# Side-chain edits in a minibinder against a YbhB/YbcL family protein

Target, a YbhB/YbcL family Raf kinase inhibitor-like protein from Pseudomonadota: MKTLLTTALAVSTFCSASAMAATFTLTSQDIAEGHKMHRSFEYAGFGCQGDNLSPQLSWQNVPEGTKSFAITAYDPDAPTGSGWWHWSVINLPASLASLPRGADMTKLGAREMRNDYGQHAFGGACPPKGHGMHRYQFIVWALPEEKLALDENSSAALVGFMLNSMTLGKATLTATYVR

Starting minibinder, 94 residues: SKVEEYLDSPEFKRELRRFIRENFSRNPDRDRVYDKLHEKIKELGRDQRKIFDKMSRERKREFFGGFLEFIGEWIERNNFDPAKQGDYIIDKIF

Computed backbone of the complex, before any changes:
Amino acid sequence: MKTLLTTALAVSTFCSASAMAATFTLTSQDIAEGHKMHRSFEYAGFGCQGDNLSPQLSWQNVPEGTKSFAITAYDPDAPTGSGWWHWSVINLPASLASLPRGADMTKLGAREMRNDYGQHAFGGACPPKGHGMHRYQFIVWALPEEKLALDENSSAALVGFMLNSMTLGKATLTATYVR
Amino acid sequence: SKVEEYLDSPEFKRELRRFIRENFSRNPDRDRVYDKLHEKIKELGRDQRKIFDKMSRERKREFFGGFLEFIGEWIERNNFDPAKQGDYIIDKIF
Repeated sequence: MKTLLTTALAVSTFCSASAMAATFTLTSQDIAEGHKMHRSFEYAGFGCQGDNLSPQLSWQNVPEGTKSFAITAYDPDAPTGSGWWHWSVINLPASLASLPRGADMTKLGAREMRNDYGQHAFGGACPPKGHGMHRYQFIVWALPEEKLALDENSSAALVGFMLNSMTLGKATLTATYVR
Repeated sequence: SKVEEYLDSPEFKRELRRFIRENFSRNPDRDRVYDKLHEKIKELGRDQRKIFDKMSRERKREFFGGFLEFIGEWIERNNFDPAKQGDYIIDKIF
């Protein structure tokens, strides 16, 4: 009597094991991948007359072991030789899954580090007129520590190195802007 | 702390001197650039000691060696003149 010792149980296990963990993802109600931002998110200064608001951001499928988040916004296309850091935020609580438009980081217990405008804040897009479309890379960084104790005057480049070295994973949303 | 012991070690000091030779060889003040960079790296290590002291020695080596490499690449990318801009470069990155 040839027993149907079926591999069916092994097939079921394989199907379950093929269900990959969902990817750490950054989305927004205000900005979209590959799309031009609204003037709300343009800088106020340097000849720019936008509203200088940080966009709404949401993230999902946070890496295991996350104890805090950081947020950065970076323009790699700025004609400076080194891009332009528009925003560097550290020490966001792990309980958060979103930031409202124009979020107040102080109320969230986070720190806004110095941007390339020289301010401890969000600085909106301000690409030179006629230079063409610039990319604005918004990144949420999952970190294994509740706090980074960086000096208040730390460069955005140093902050970026620390985040890249320590992150459990990052999620990117790249918007564009032109004047 | 363990991170300060590593950063004061002969091993790390040799790597830092190598970095200065490779990136600041034409700077007449490169010994002062060495001292300034070493002090800034130690300050970073102290400020973040809660994180760094949890790392193995091998991971500290990887981190701080990678940081020196990052600084070298960053100098090139930004078209700094390390022969003339030693203090400025260090102040700019930190």

The site centered on a largely hydrophobic helical surface of the target (A157, L158, F161, M162, S165 and M166), bordered by loops. Binder helix 4 laid F63, F67 and F70 across this surface, helix 3 reached target E145 and A149, and helix 5 met target S155.

All structures and binding outcomes here are predictions, with no measurements behind them. Each variant was built from and compared with the best design at that point, called the template.

## F63E

Taken on its own, F63E appeared to strongly disfavor predicted binding. Binder F63 had rested against target F161, M162 and S165, and with glutamate the complex could not be modelled reliably. Burying a charge on this mostly nonpolar patch was probably costly.

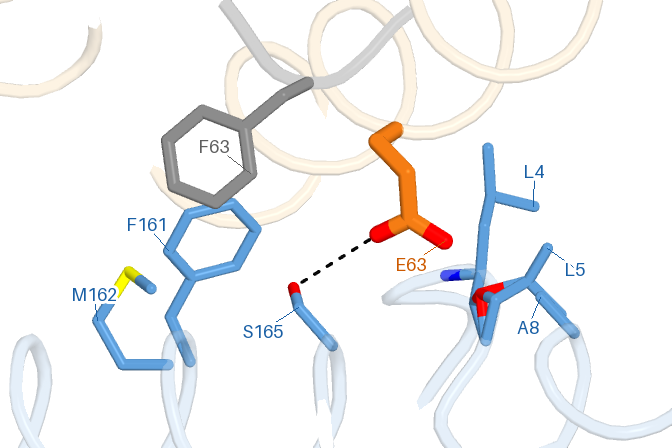
F63E, with the old side chain in gray, the new one in orange, and target residues including F161, M162 and S165 in blue. Throughout, dashed lines are the polar contacts of just the one model drawn; the discussion ignores those that don't recur across predictions.

## F63I/F70Y

F63I/F70Y was evaluated for its effect on binding, and the prediction was strongly unfavorable. Both phenylalanines had contacted target F161, with binder F70 also covering target A157, and the variant found no dependable binding position. Isoleucine branches near the backbone and tyrosine adds a hydroxyl, so either could have disturbed the fit.

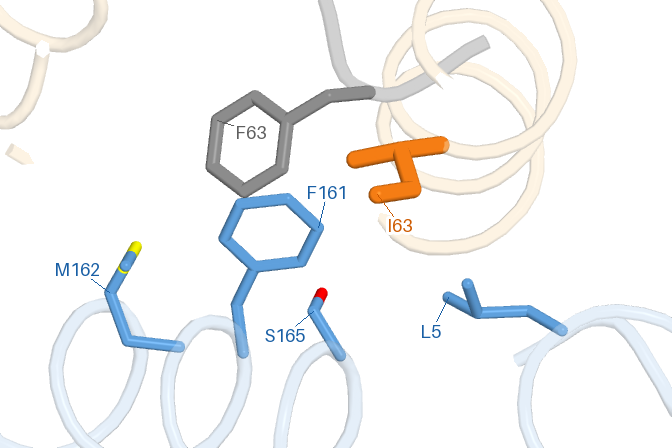
The F63I edit near target F161, M162 and S165.

## F70I

The computed verdict on F70I was greatly reduced binding. Without the ring that had covered target A157 and F161, the binder's placement became uncertain. Isoleucine is also nonpolar, which suggests that size or shape mattered here in addition to hydrophobicity.

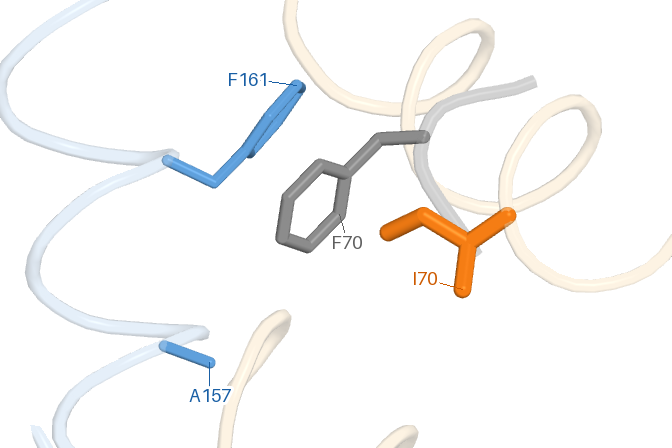
F70I laid onto the template's pose, with target A157 and F161.

## F52I

Between F52I and the template, the predicted advantage went to the template. Binder F52, in helix 3, had only grazed target M162, and isoleucine grazed M166 instead. Binder Q48 and F63 gained contact with target M166, while Q48 lost its packing against target A149. The ring may have helped position its neighbors, since its own contact explained little.

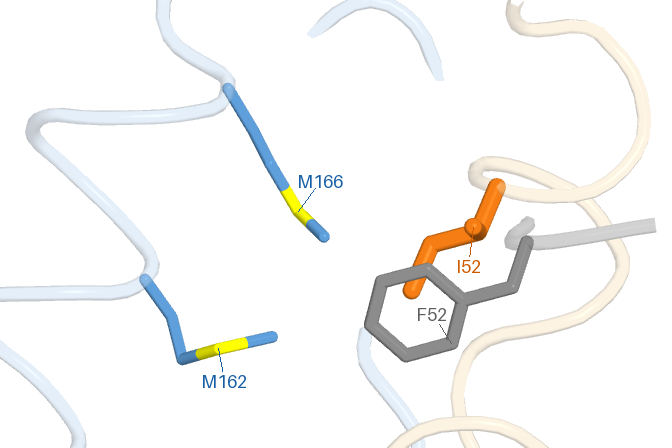
F52I beside target M162 and M166.

## I93L

By itself, I93L appeared to favor binding in the model, and it entered the template. In helix 5, the backbone of I93 had hydrogen-bonded to target S155. Leucine kept that bond, added a backbone-to-backbone bond with S155 and packed against target L158, while binder F94 gained a backbone bond with target S154. Moving the side-chain branch outward probably let the binder's end settle against this loop.

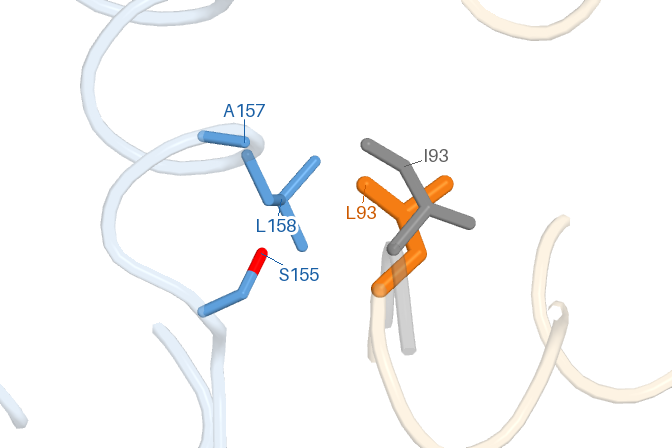
I93L with target S155, A157 and L158.

## F67Y

When F67Y was evaluated, the call on predicted binding was strongly unfavorable. Binder F67 had lain against target L158 and F161, and the tyrosine variant gave no reliable complex. Those nonpolar side chains offer a hydroxyl no hydrogen-bond partner, and there may also have been too little room for it.

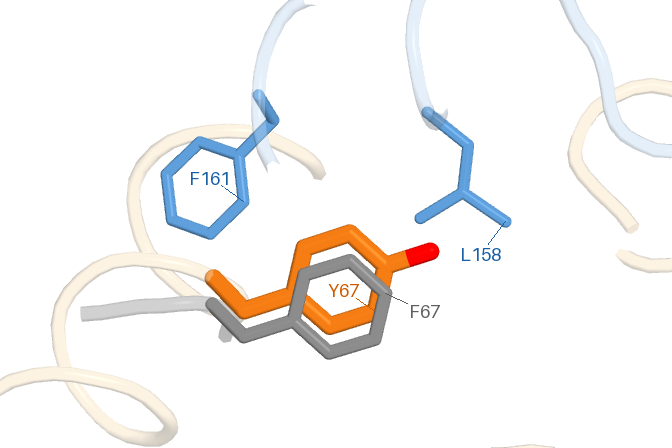
F67Y next to target L158 and F161.

## K92Q

The verdict on K92Q was essentially unchanged predicted binding, and the template was kept. Either residue at this helix 5 position only brushed target R114 and S155, so the charge seemed to matter little. Binder F94 lost its backbone bond with target S154 at no evident cost.

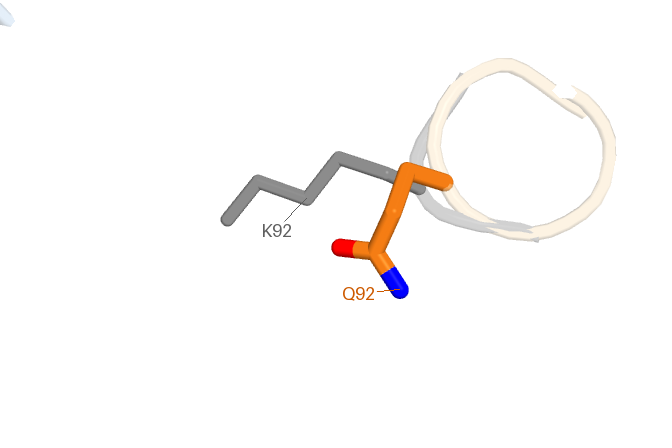
K92Q, with no target residue near enough to be drawn.

## K54A/F70I

Against K54A/F70I, the template held a large predicted advantage. The edits removed the salt bridge from binder K54 to target E145 and the ring covering target A157 and F161, leaving no trustworthy pose. F70I alone had already been very damaging, so the value of the salt bridge could not be judged.

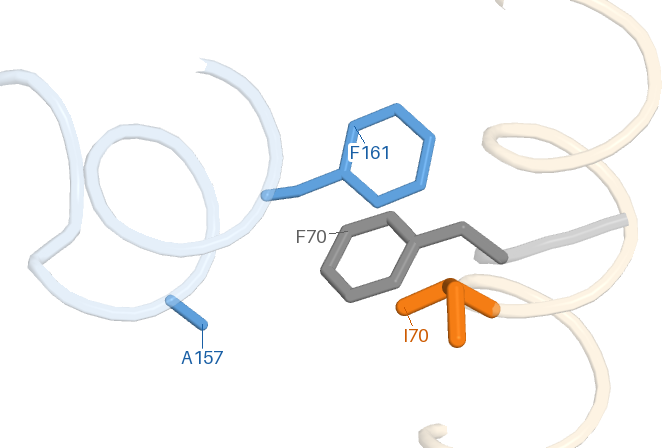
The F70I edit of this pair, with target A157 and F161.

## L93K

In isolation, L93K appeared to weigh heavily against predicted binding. Binder L93 had packed against target L158 while its backbone bonded to S155, and with lysine the binder could not be placed with confidence. A charged group probably suited L158 poorly, and may have unsettled the adjoining backbone bonds too.

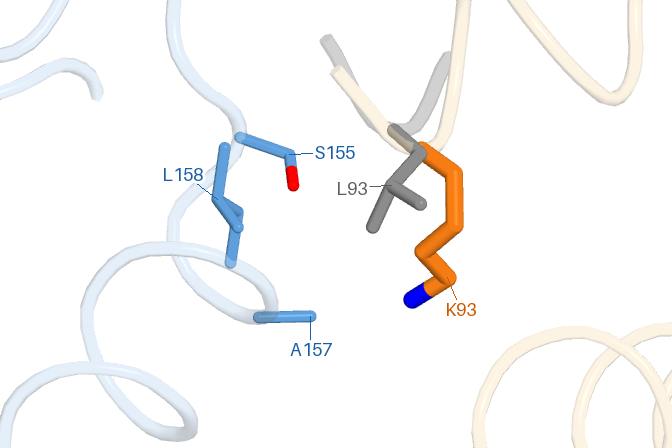
L93K near target S155, A157 and L158.

## E43K

E43K was assessed for its effect on binding, and the computed call was favorable, so it was carried forward. Binder E43, in helix 3, had made no lasting target contact, whereas lysine formed a salt bridge with target D151. Binder F52 also gained packing against target M166, and binder F94 a backbone hydrogen bond to target S154. These gains apparently outweighed the approach of binder D47 to the similarly charged D151.

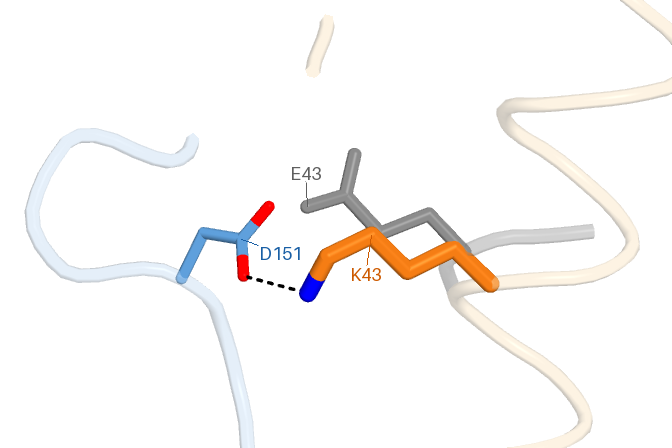
E43K and target D151.

## I51K

For I51K, the modelled verdict was reduced binding. Binder I51, in helix 3, had packed against target E145 and M166. Lysine kept only the M166 contact and formed no salt bridge with E145. Binder F52 also lost its packing against M166, although binder K43 gained some against target D151. Nonpolar fit seemed more useful here than a complementary charge.

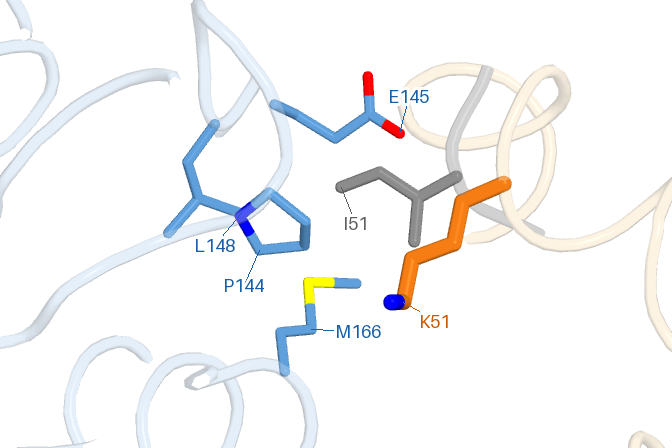
I51K among target P144, E145, L148 and M166.

## Q48N/F67L

Between Q48N/F67L and the template, the predicted advantage went to the variant, and both edits were carried forward. Binder N48 kept the packing and hydrogen bond that glutamine had made with target A149, but no longer reached L148 or M162. Binder L67 stayed against target F161 and lost L158. The contacts did not explain the gain, and neither edit could be credited separately.

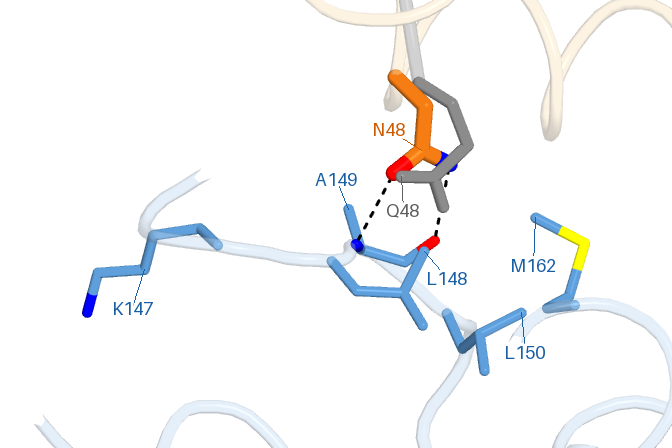
The Q48N edit with target K147, L148, A149, L150 and M162.

## F63M

Taken alone, F63M appeared neutral for predicted binding, and the template kept F63. Methionine retained contact with target F161 and S165 but gave up M162 and M166, while binder F52 picked up M162. A flexible nonpolar chain could apparently stand in for the ring, perhaps with help from F52.

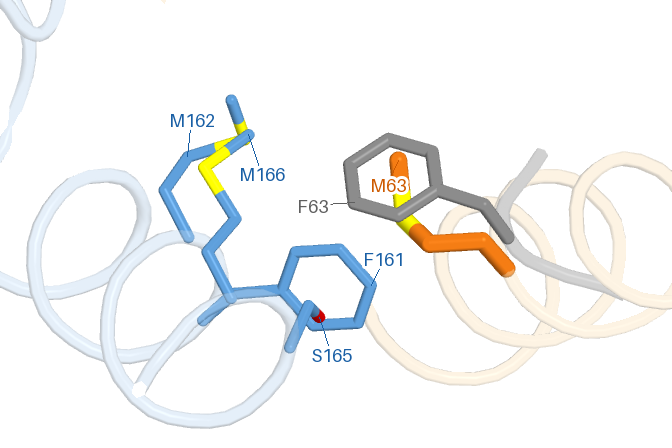
F63M against target F161, M162, S165 and M166.

## F63Y/L67F

On evaluation, the binding prediction for F63Y/L67F was unfavorable. Binder Y63 gained a hydrogen bond to target S165 but lost contact with M162, and the restored F67 again reached target L158. The new contacts thus brought no net benefit. The cost could have come from the hydroxyl, from undoing F67L, or from both.

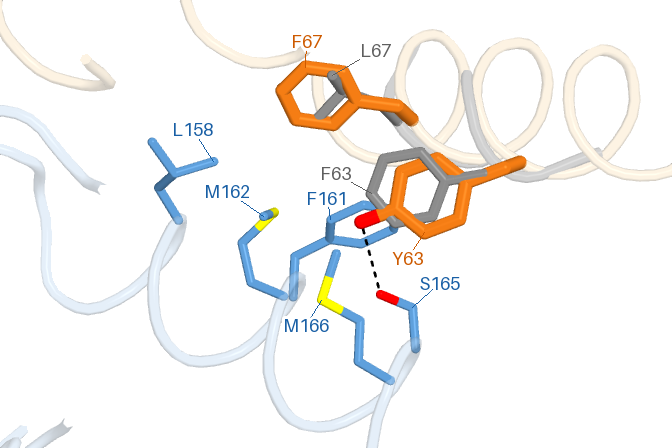
F63Y/L67F with target L158, F161, M162, S165 and M166.

## K43H

The computed verdict on K43H was about the same binding, and K43 stayed in the template. Histidine replaced lysine's salt bridge and packing at target D151 with a hydrogen bond. A polar partner for D151 may therefore have been enough, even without a full positive charge.

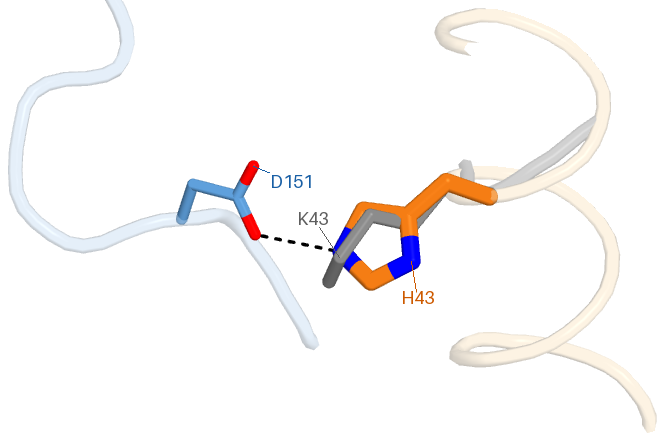
K43H beside target D151.

## E43K/Q48N/F67L/I93L

The best design overall carried E43K/Q48N/F67L/I93L. Its predicted binding was far better than that of the starting design, and its interface was modelled with confidence.

Final sequence: SKVEEYLDSPEFKRELRRFIRENFSRNPDRDRVYDKLHEKIKKLGRDNRKIFDKMSRERKREFFGGLLEFIGEWIERNNFDPAKQGDYIIDKLF

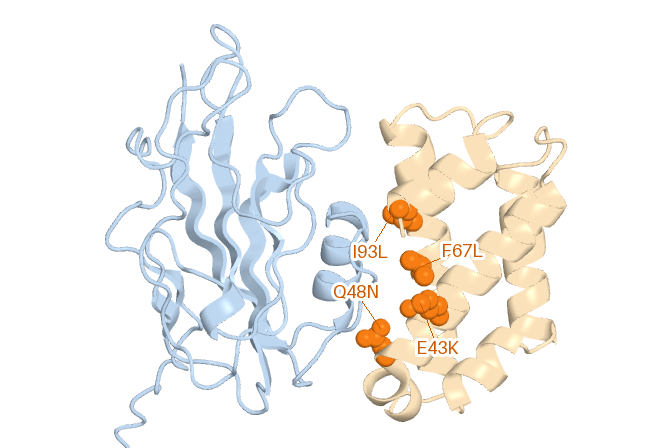
The whole final complex, with the target in pale blue, the binder in pale orange and the side chains that differ from the start as orange spheres.

## What the target wants from a binder

The predictions favored nonpolar binder side chains around target F161. Phenylalanine or methionine suited position 63, phenylalanine suited 70, and leucine suited 67 when paired with N48, which hydrogen-bonded to the backbone of target A149. Binder I51 and F52, which ended up against target M166, were both better retained.

At the edges, the predictions favored leucine at binder position 93, packed against target L158 with its backbone bonded to S155, and lysine or histidine at 43 as a partner for target D151. Binder K54 and N78 kept their polar links to target E145 and S82, respectively, although neither contribution was isolated.

The edits to avoid, by these predictions, put a charge at binder position 51, 63 or 93, a hydroxyl at 67, or isoleucine in place of the ring at 52 or 70.